The target is an outer membrane lipoprotein from Rhodobacterales, or possibly one domain of it.

Target sequence: MAAYLMAAVLGALVPGPSDEQPDGGAVQVLFLAGPIHYDILLPATAQTREALGFAEPAGVPITHPAVEWVLVGWGAERFYTTTGTYLDVNAGAIWRGVTGDRAVLRLDVLGALPQDHGLSGIVLSSAEYSALVARIAAESDTSAALDHPGFTETDAFFAARGPFHLFRTCNVWVGEVLRASGARFGAWTPTPYSVRLSLWWHQG

Starting minibinder sequence: LIDKRLKRALTHVVRQGFGSVVKGPDGDLYQVEPVDEDDDYYYFDLRKLEDPSGDPIRVRARKTGEDLENSEVEELN

Folding the sequences together gives this model.
């Protein structure tokens, strides 16, 4: 336990591999901390809508003109696909977190955000944002949605690449895609706190 | 108007502390925002996604513990 927590602190501070971009920022990306996982909010630009267009046949109205944000979640299949309470699957979810579980990508939409939403974010250059969106689009293993009822009528789930486990949580995945965009970010961020620490240290 | 899908969405909004999108009976999309809370009820505003400055449909849901799927939900206007 203590070694894991110390490694998360060091992982947040030690930069992971990325190609730094010299340009100033132009595109705001936001983070939404949910009770189960972190989500990424992408601005619903024409670029974002095109790159994630595979979501429309699955019922995600990504091309709706009043949509302003695309919500992206990544996490363990068992957490997303169960219909029972979170507590009912916690023991199985903990065991699969140690030994591995299949990851899924969740896509949804939002309209205008409240003026005082208070969400954390990062500003990316156009080149960094293009790389981020491309990396997220590539996360879907297939364009076909999983048969899952969803949390809302506008979301959908897709098989994602690679495993979810104790050392590759949704928070680590956020770091993976940020570094893939070229943004400076910590090498390993397994917890929500390590994500916040890494953002403050590298982007603050 | 008030159905199980709306109640599921209201549960999601309460749990995440942040608004969400639902589909209305007219086929239009609405954004649900949590707006107030008292001892007995959660209060929400539903606005058409295309008209975020318009007059909301105001809704309240009785607090029922784990989720709102069996809650009394009523439109206030």
């Amino acid at each position: 336990m203590a070694a894991y927590l110390m490694a998360a602190v060091l992982g947040a501070l030690v930069p992971g591999p990325s190609d730094e971009q010299p340009d100033g920022g132009a595109v705001q990306v936001l983070f939404l901390a949910g009770p189960i996982h972190y989500d990424i909010l992408l601005p619903a630009t024409a670029q974002t809508r095109e790159a994630l267009g595979f979501a429309e046949p699955a019922g995600v109205p990504i091309t709706h003109p009043a949509v302003e944000w695309v919500l992206v979640g990544w996490g363990a299949e068992r957490f997303y696909t169960t219909t029972g309470t979170y507590l009912d699957v916690n023991a199985g979810a903990i065991w699969r977190g140690v030994t591995g579980d299949r990851a899924v990508l969740r896509l949804d939409v939002l309209g205008a955000l409240p003026q005082d939403h208070g969400l954390s974010g990062i500003v990316l250059s156009s080149a960094e944002y293009s790389a981020l969106v491309a990396r997220i689009a590539a996360e879907s293993d297939t364009s076909a949605a999983l048969d899952h009822p969803g949390f809302t009528e506008t979301d959908a789930f897709f098989a994602a690449r690679g495993p979810f486990h104790l050392f590759r949580t949704c928070n680590v995945w956020v770091g993976e895609v940020l570094r893939a965009s070229g943004a400076r970010f910590g090498a390993w961020t397994p917890t929500p706190y390590s994500v916040r620490l890494s953002l403050w240290w590298h982007q603050g | 108007l008030i159905d199980k899908r709306l109640k599921r969405a209201l549960t999601h909004v309460v749990r995440q502390g942040f608004g969400s999108v639902v589909k209305g009976p007219d086929g239009d999309l609405y954004q649900v925002e949590p707006v107030d809370e008292d001892d007995d009820y959660y209060y929400f505003d539903l606005r058409k996604l295309e008209d975020p400055s318009g007059d909301p449909i105001r809704v309240r849901a009785r607090k029922t513990g784990e989720d709102l799927e069996n809650s009394e939900v009523e439109e206030l206007n």

Every structure and binding outcome described here comes from computational prediction rather than measurement.

## Step 1: G17N, V21A, E66D

Binder V21, in the first strand, rests against target L110, while loop residues G17 and E66 have no stable contact. After the three changes, predicted affinity for the target is lower, and the starting design remains the running best.

A21 lies against target V109 and forms a backbone hydrogen bond to T154, but no longer covers L110. N17 and D66 stay clear of the target. Lost hydrophobic packing is a plausible cause, although V21A is not tested alone.

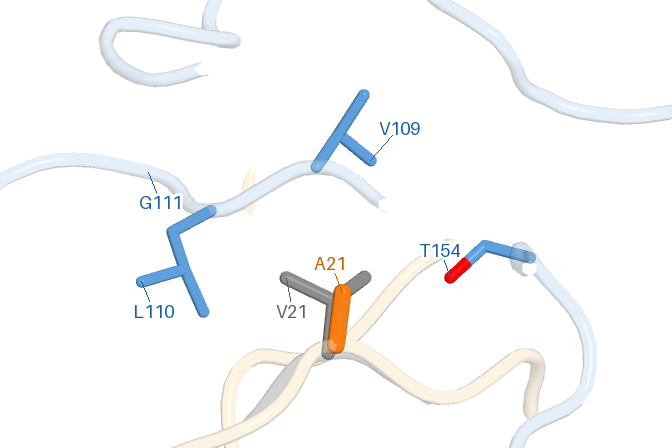
V21A beside target V109, L110, G111 and T154, with the old side chain gray, the new one orange and target residues blue. In every panel, a dashed line is a polar contact in that particular model; the discussion ignores those that don't recur across predictions.

## Step 2: G17N, K23R, E50T

Binder K23 lies against target E153 and makes a backbone hydrogen bond with it, E50 contacts target H64, and G17 has no partner. The variant is predicted to bind more tightly than the running best, and all three changes are carried forward.

R23 only grazes E153, T50 brushes H64 and A66, and N17 remains unengaged. Binder H12 gains contact with target T152, but it also does so in step 1, so the contacts do not explain the improvement.

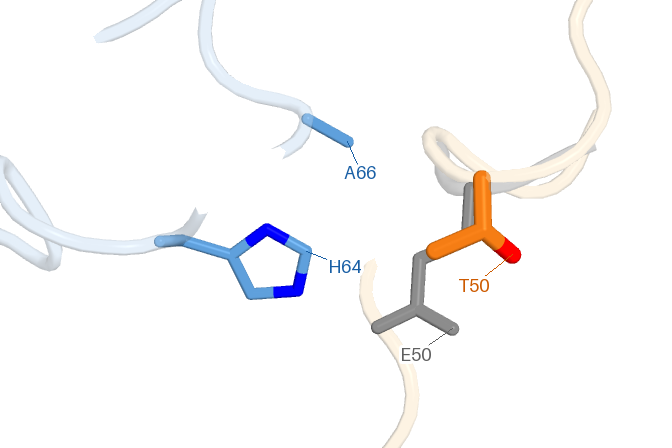
E50T near target H64 and A66.

## Step 3: S20A, E75V

Binder S20, in the first strand, lightly touches target D108, L110 and T152, while E75, in the fifth, has no lasting contact. For this variant, predicted affinity relative to the running best rises, and both changes are kept.

A20 still skims L110 and T152, and V75 stays off the target. Alanine may suit the hydrophobic neighbourhood of L110, or valine may stabilize its strand, but no new contact accounts for the gain.

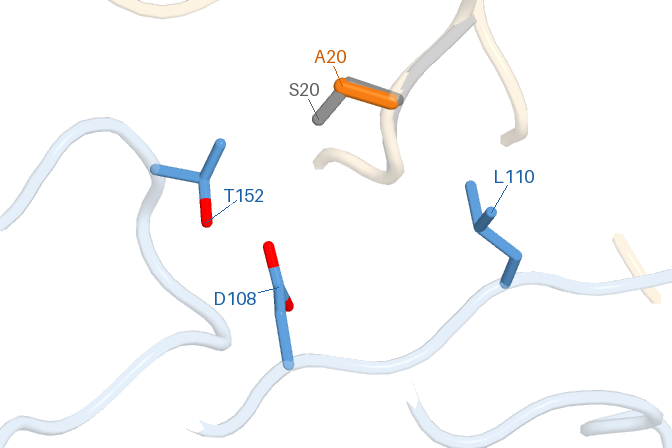
S20A near target D108, L110 and T152.

## Step 4: Q16N, E66I

Binder Q16, in the first helix, just reaches target G34, and E66 now grazes target L87. Once both changes are made, the binder is expected to grip more loosely than the running best, so neither is kept.

The shorter N16 loses its contact, I66 remains marginal at L87, and binder E33 stops resting against target P114, while binder V21 gains target T154. These small shifts offer no clear cause.

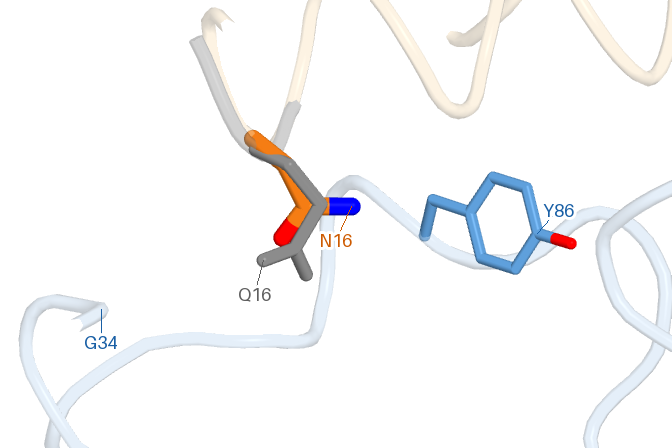
Q16N near target G34 and Y86.

## Step 5: R15Q, Q16R

In the binder's first helix, R15 leans against target T85 and Q16 brushes G34. In the prediction, changing this pair seems not to matter for binding, and the running best stands.

Q15 contacts target T85 and Y86 and hydrogen-bonds to the Y86 backbone. R16 reaches L32 and Y86 and forms a salt bridge with D39, but sits near the target's positively charged R106. Repulsion and the cost of removing water from charged groups may cancel the added contacts.

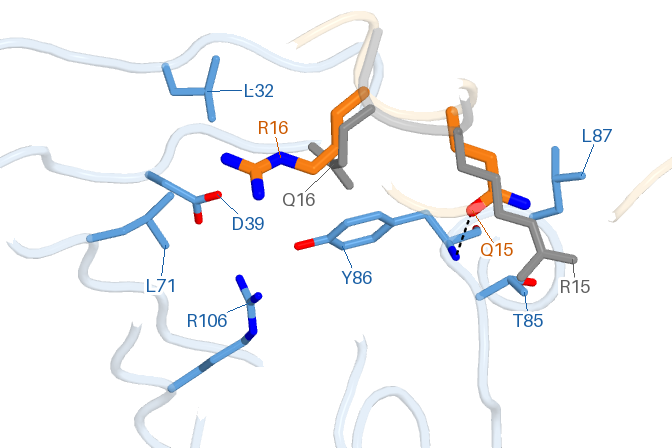
Q16R and R15Q among target L32, D39, T85, Y86, L87 and R106.

## Step 6: R5K, R8N, Q16E

Binder R5 forms a salt bridge with target E153, R8 skims the target loop from P149 to E153, and Q16 grazes G34. For predicted binding, the combination is detrimental, and it is dropped.

K5 preserves the salt bridge, N8 only brushes F151, and E16 lightly meets H37 and Y86. The binder shifts on the target, and its L49 loses contact with target V67. That displacement may explain the loss, but cannot be traced to one change.

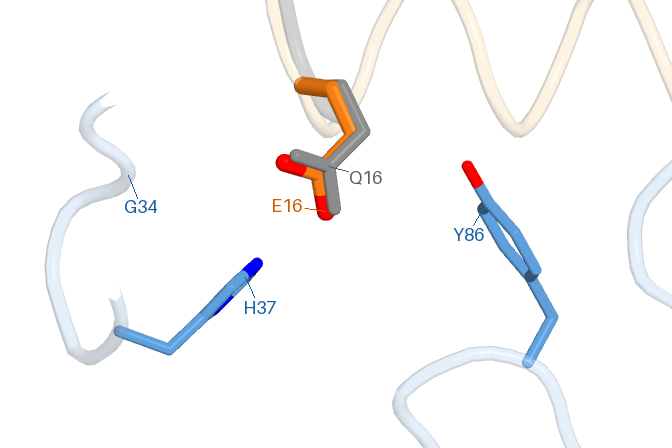
Q16E near target G34, H37 and Y86.

## Step 7: G19L, R23Y

Binder loop residue G19 makes slight contact with target L110, as R23 does with E153. After these two changes, predicted affinity is higher, and the variant becomes the running best.

Y23 lies against target E153 and T154 and restores the backbone hydrogen bond to E153, while L19 brushes L110, L113 and P114. Binder R15 gains target L87 and binder D28 hydrogen-bonds to H64, although binder F18 and E33 loosen from L113 and P114, respectively. The tyrosine ring probably offers the target loop a broader, firmer surface than arginine does, but leucine may share the credit.

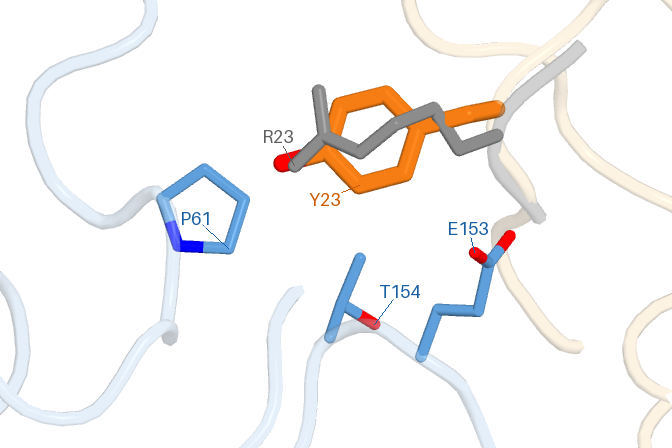
R23Y beside target P61, E153 and T154.

## Step 8: R15K, L29Y

Binder R15 rests on target L87, and L29, in the second strand, fits against target P61 and H64. The resulting complex is predicted to be weaker than that of the running best, and the changes are discarded.

K15 moves to target T85 and D88, forming a salt bridge with D88. Y29 retains P61 and H64 and extends to T154, but binder Y23 loses its packing with E153 and T154, and the hydrogen bond from binder D28 to H64 disappears. The larger ring may crowd out neighbouring interactions.

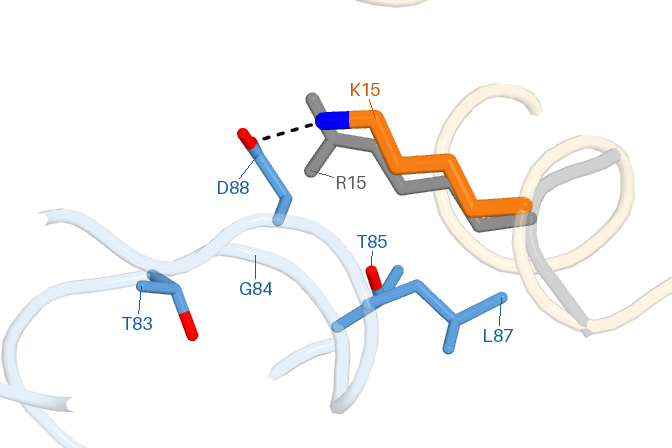
R15K near target T83, G84, T85, L87 and D88.

## Step 9: D28S, L29N

Binder D28 hydrogen-bonds to target H64, and L29 contacts both H64 and P61. For this variant, predicted affinity falls sharply, leaving the running best in place.

The prediction gives no reliable arrangement of the complex, so new contacts cannot be assigned. Serine may be too short to hold the hydrogen bond, and asparagine puts a polar amide where leucine covered a proline ring.

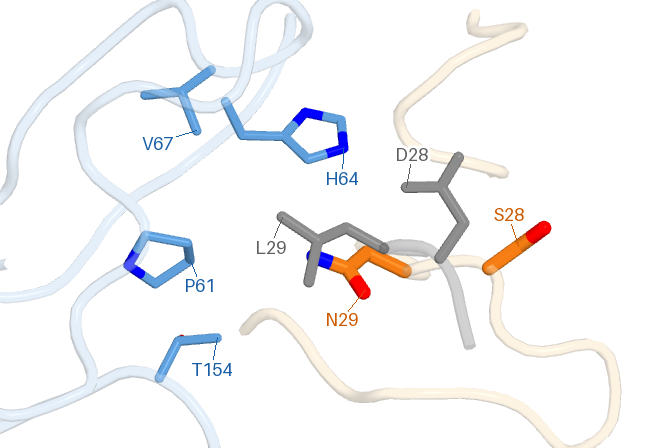
L29N and D28S with target P61, H64, V67 and T154.

## Step 10: L19P, Y23E

Binder L19 skims target L110, L113 and P114, and Y23 engages E153 and T154. Once these changes are made, the modelled grip is looser than that of the running best, and both are rejected.

P19 only grazes L110, and E23 has no stable contact. Binder F18 regains target L113, but the R15 and D28 contacts gained in step 7 disappear. Glutamate lacks the ring's surface and is probably repelled by target E153, while proline may also distort the binder loop.

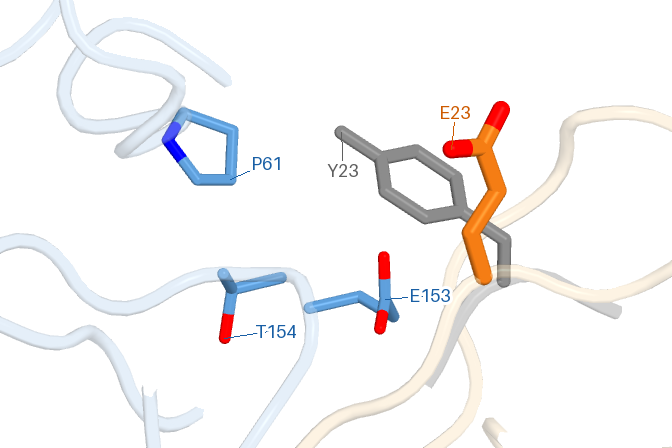
Y23E near target P61, E153 and T154.

## Step 11: A9D, L29Y, L49V

Binder A9 lightly touches target F151, L29 contacts P61 and H64, and loop residue L49 nestles against A66, V67 and G111. Together these changes seem to hurt predicted binding severely, and none is kept.

The binder's placement becomes uncertain. L29Y also appears in the milder loss of step 8, which suggests added harm from a charge beside F151, from valine's shorter reach, or from both.

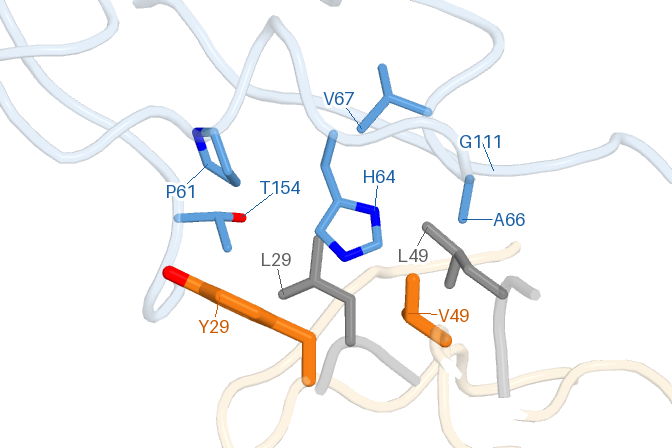
L29Y and L49V with target P61, H64, A66, V67, G111 and T154.

## Step 12: R8L, H12M, V21D

Binder R8 now hydrogen-bonds to the backbone of target P149 and G150 and lies along F151. H12 contacts target F151 and T152, and V21 covers L110. For predicted binding, the combination is strongly detrimental, and it is set aside.

No dependable model of the complex emerges. Aspartate against hydrophobic L110 is a likely liability, and methionine cannot reproduce histidine's ring. Leucine gives up arginine's hydrogen bonds, but the separate contributions are unresolved.

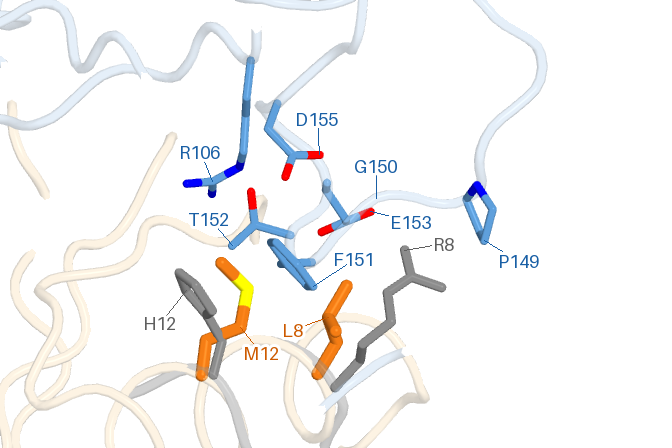
R8L and H12M beside the target loop from P149 to E153, with the variant laid onto the earlier design's pose.

## Step 13: V21W, L49Y

Binder V21 sits against target L110, and L49 against A66, V67 and G111. After both are enlarged to aromatics, predicted affinity is much lower, and the running best is retained.

W21 spreads across target A66, V109, L110, G111 and T154, while Y49 contacts H64 and A66 but leaves V67 and G111. Binder Y23 loses target T154, and L29 loses P61. The rings appear too bulky for this surface, gaining contacts at their neighbours' expense.

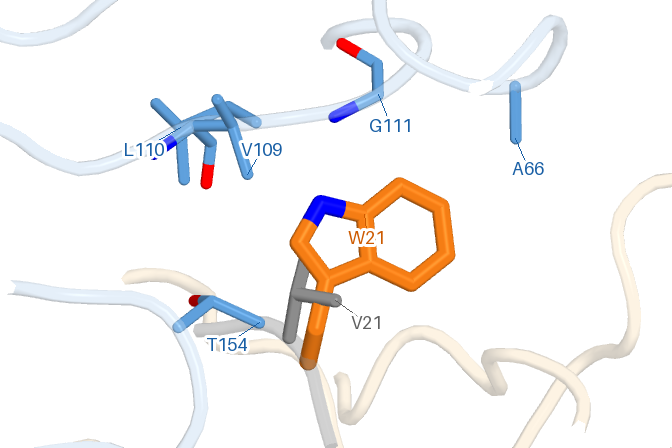
V21W among target A66, V109, L110, G111 and T154.

## Step 14: L29F, L49N

Binder L29 and L49 cover adjoining target patches, P61 with H64 and A66 with V67 and G111. The variant is predicted to bind far less tightly than the running best and is not adopted.

Its position on the target cannot be modelled with confidence. Phenylalanine may crowd the site, as tyrosine seems to, and asparagine is a poor match for the nonpolar patch. Both leucines appear to supply a particular shape as well as hydrophobicity.

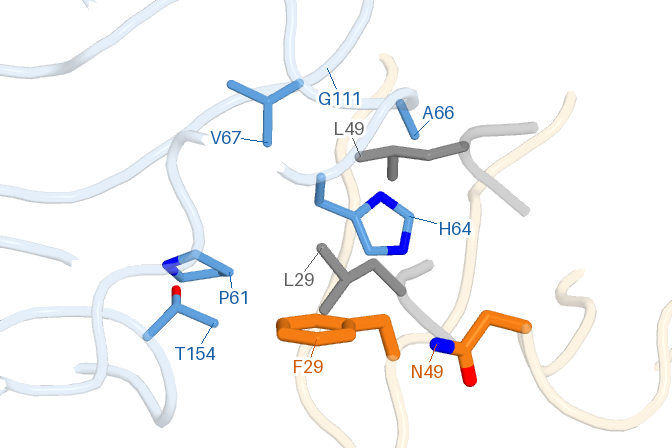
L29F and L49N with target P61, H64, A66, V67, G111 and T154.

## Step 15: R8E, E33A

Binder R8 engages target P149, G150 and F151, while E33, in the second strand, only brushes P114. For this variant, predicted affinity stays about level, and the running best is unchanged.

E8 loses the hydrogen bonds and merely grazes F151, and A33 makes no lasting contact. Binder V21 gains target T154, while R15 leaves L87. The hydrogen bonds from R8 therefore seem dispensable, unless E33A offsets their loss.

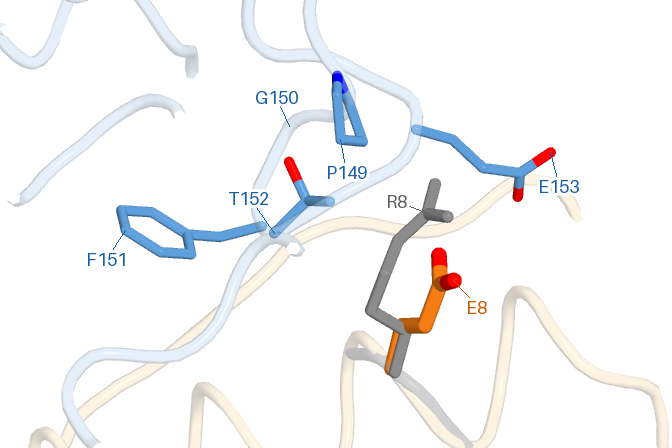
R8E beside target P149, G150, F151, T152 and E153.

## Step 16: R8Y, F18I

Binder R8 lies along target P149, G150 and F151, and loop residue F18 sits among target L32, L110 and L119. Once both are changed, the binder is expected to grip much more loosely, and the variant is dropped.

Y8 keeps the G150 hydrogen bond and the F151 contact. I18, however, abandons the three leucines for target H37 and F151, and binder L19 moves against L32 and L110. Binder H12 loses target T152, and L49 loses V67. Since position 8 tolerates glutamate, removing the ring from the leucine cluster is the likelier cause.

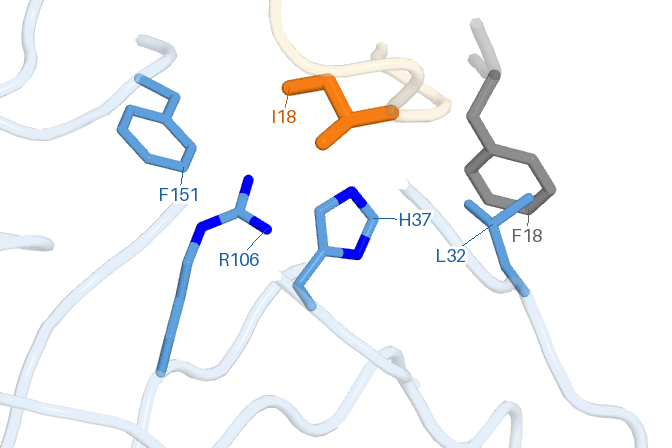
F18I with target L32, H37, R106 and F151, with the old binder laid onto the new pose.

## Step 17: R8K, T50D

Binder R8 hydrogen-bonds to the target backbone at P149 and G150 and contacts F151, while T50 skims H64 and A66. These changes seem not to matter for predicted binding and are not carried forward.

K8 reproduces arginine's contacts, consistent with its similar reach and hydrogen-bond donating tip. D50 only brushes A66, and binder R15 again leaves target L87 at no evident cost.

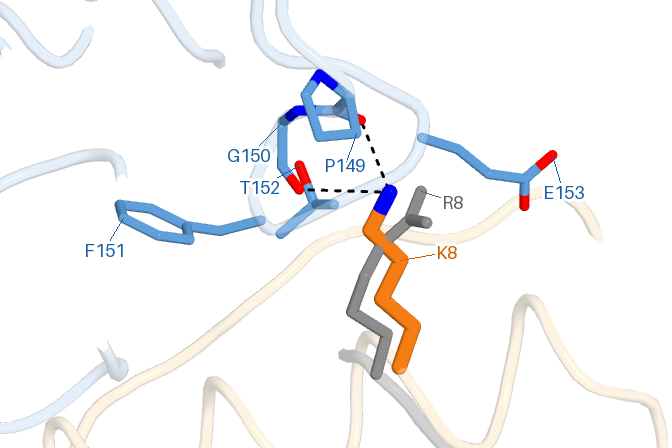
R8K beside target P149, G150, F151, T152 and E153.

## The overall best design

The design from step 7 is the best overall. It differs from the start by G17N, G19L, S20A, K23Y, E50T and E75V, is predicted to bind far better, and has a confidently modelled interface.

Final sequence: LIDKRLKRALTHVVRQNFLAVVYGPDGDLYQVEPVDEDDDYYYFDLRKLTDPSGDPIRVRARKTGEDLENSEVEVLN

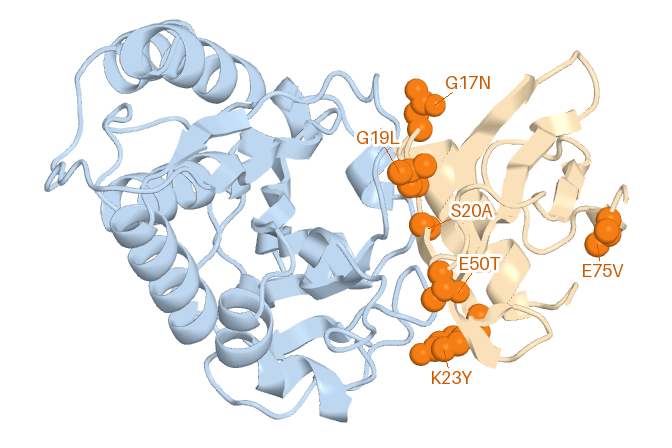
The whole final complex, with the target pale blue, the binder pale orange and side chains that differ from the start as orange spheres.

## What the predictions favor

The predictions favor a closely fitted hydrophobic centre, although grouped changes leave each position's role an inference. Binder position 18 appears to need an aromatic ring among target L32, L110 and L119, and position 21 a compact valine against L110. Leucine suits position 29, at target P61 and H64, and position 49, at A66, V67 and G111.

Around this centre, the favored binder places Y23 along target E153 and T154, H12 against F151 and T152, and a positive charge at position 5 opposite E153. Binder D28 hydrogen-bonds to target H64, and Q31 to the backbone of G111 and A112. Position 8 accepts arginine, lysine or glutamate, and position 50 also seems permissive.

The predictions argue against shrinking, enlarging or adding polarity to binder positions 21, 29 and 49, against removing the ring at 18, and against a negative charge at 23. Extra contacts and salt bridges bring no predicted gain when they displace existing packing or sit beside a like charge.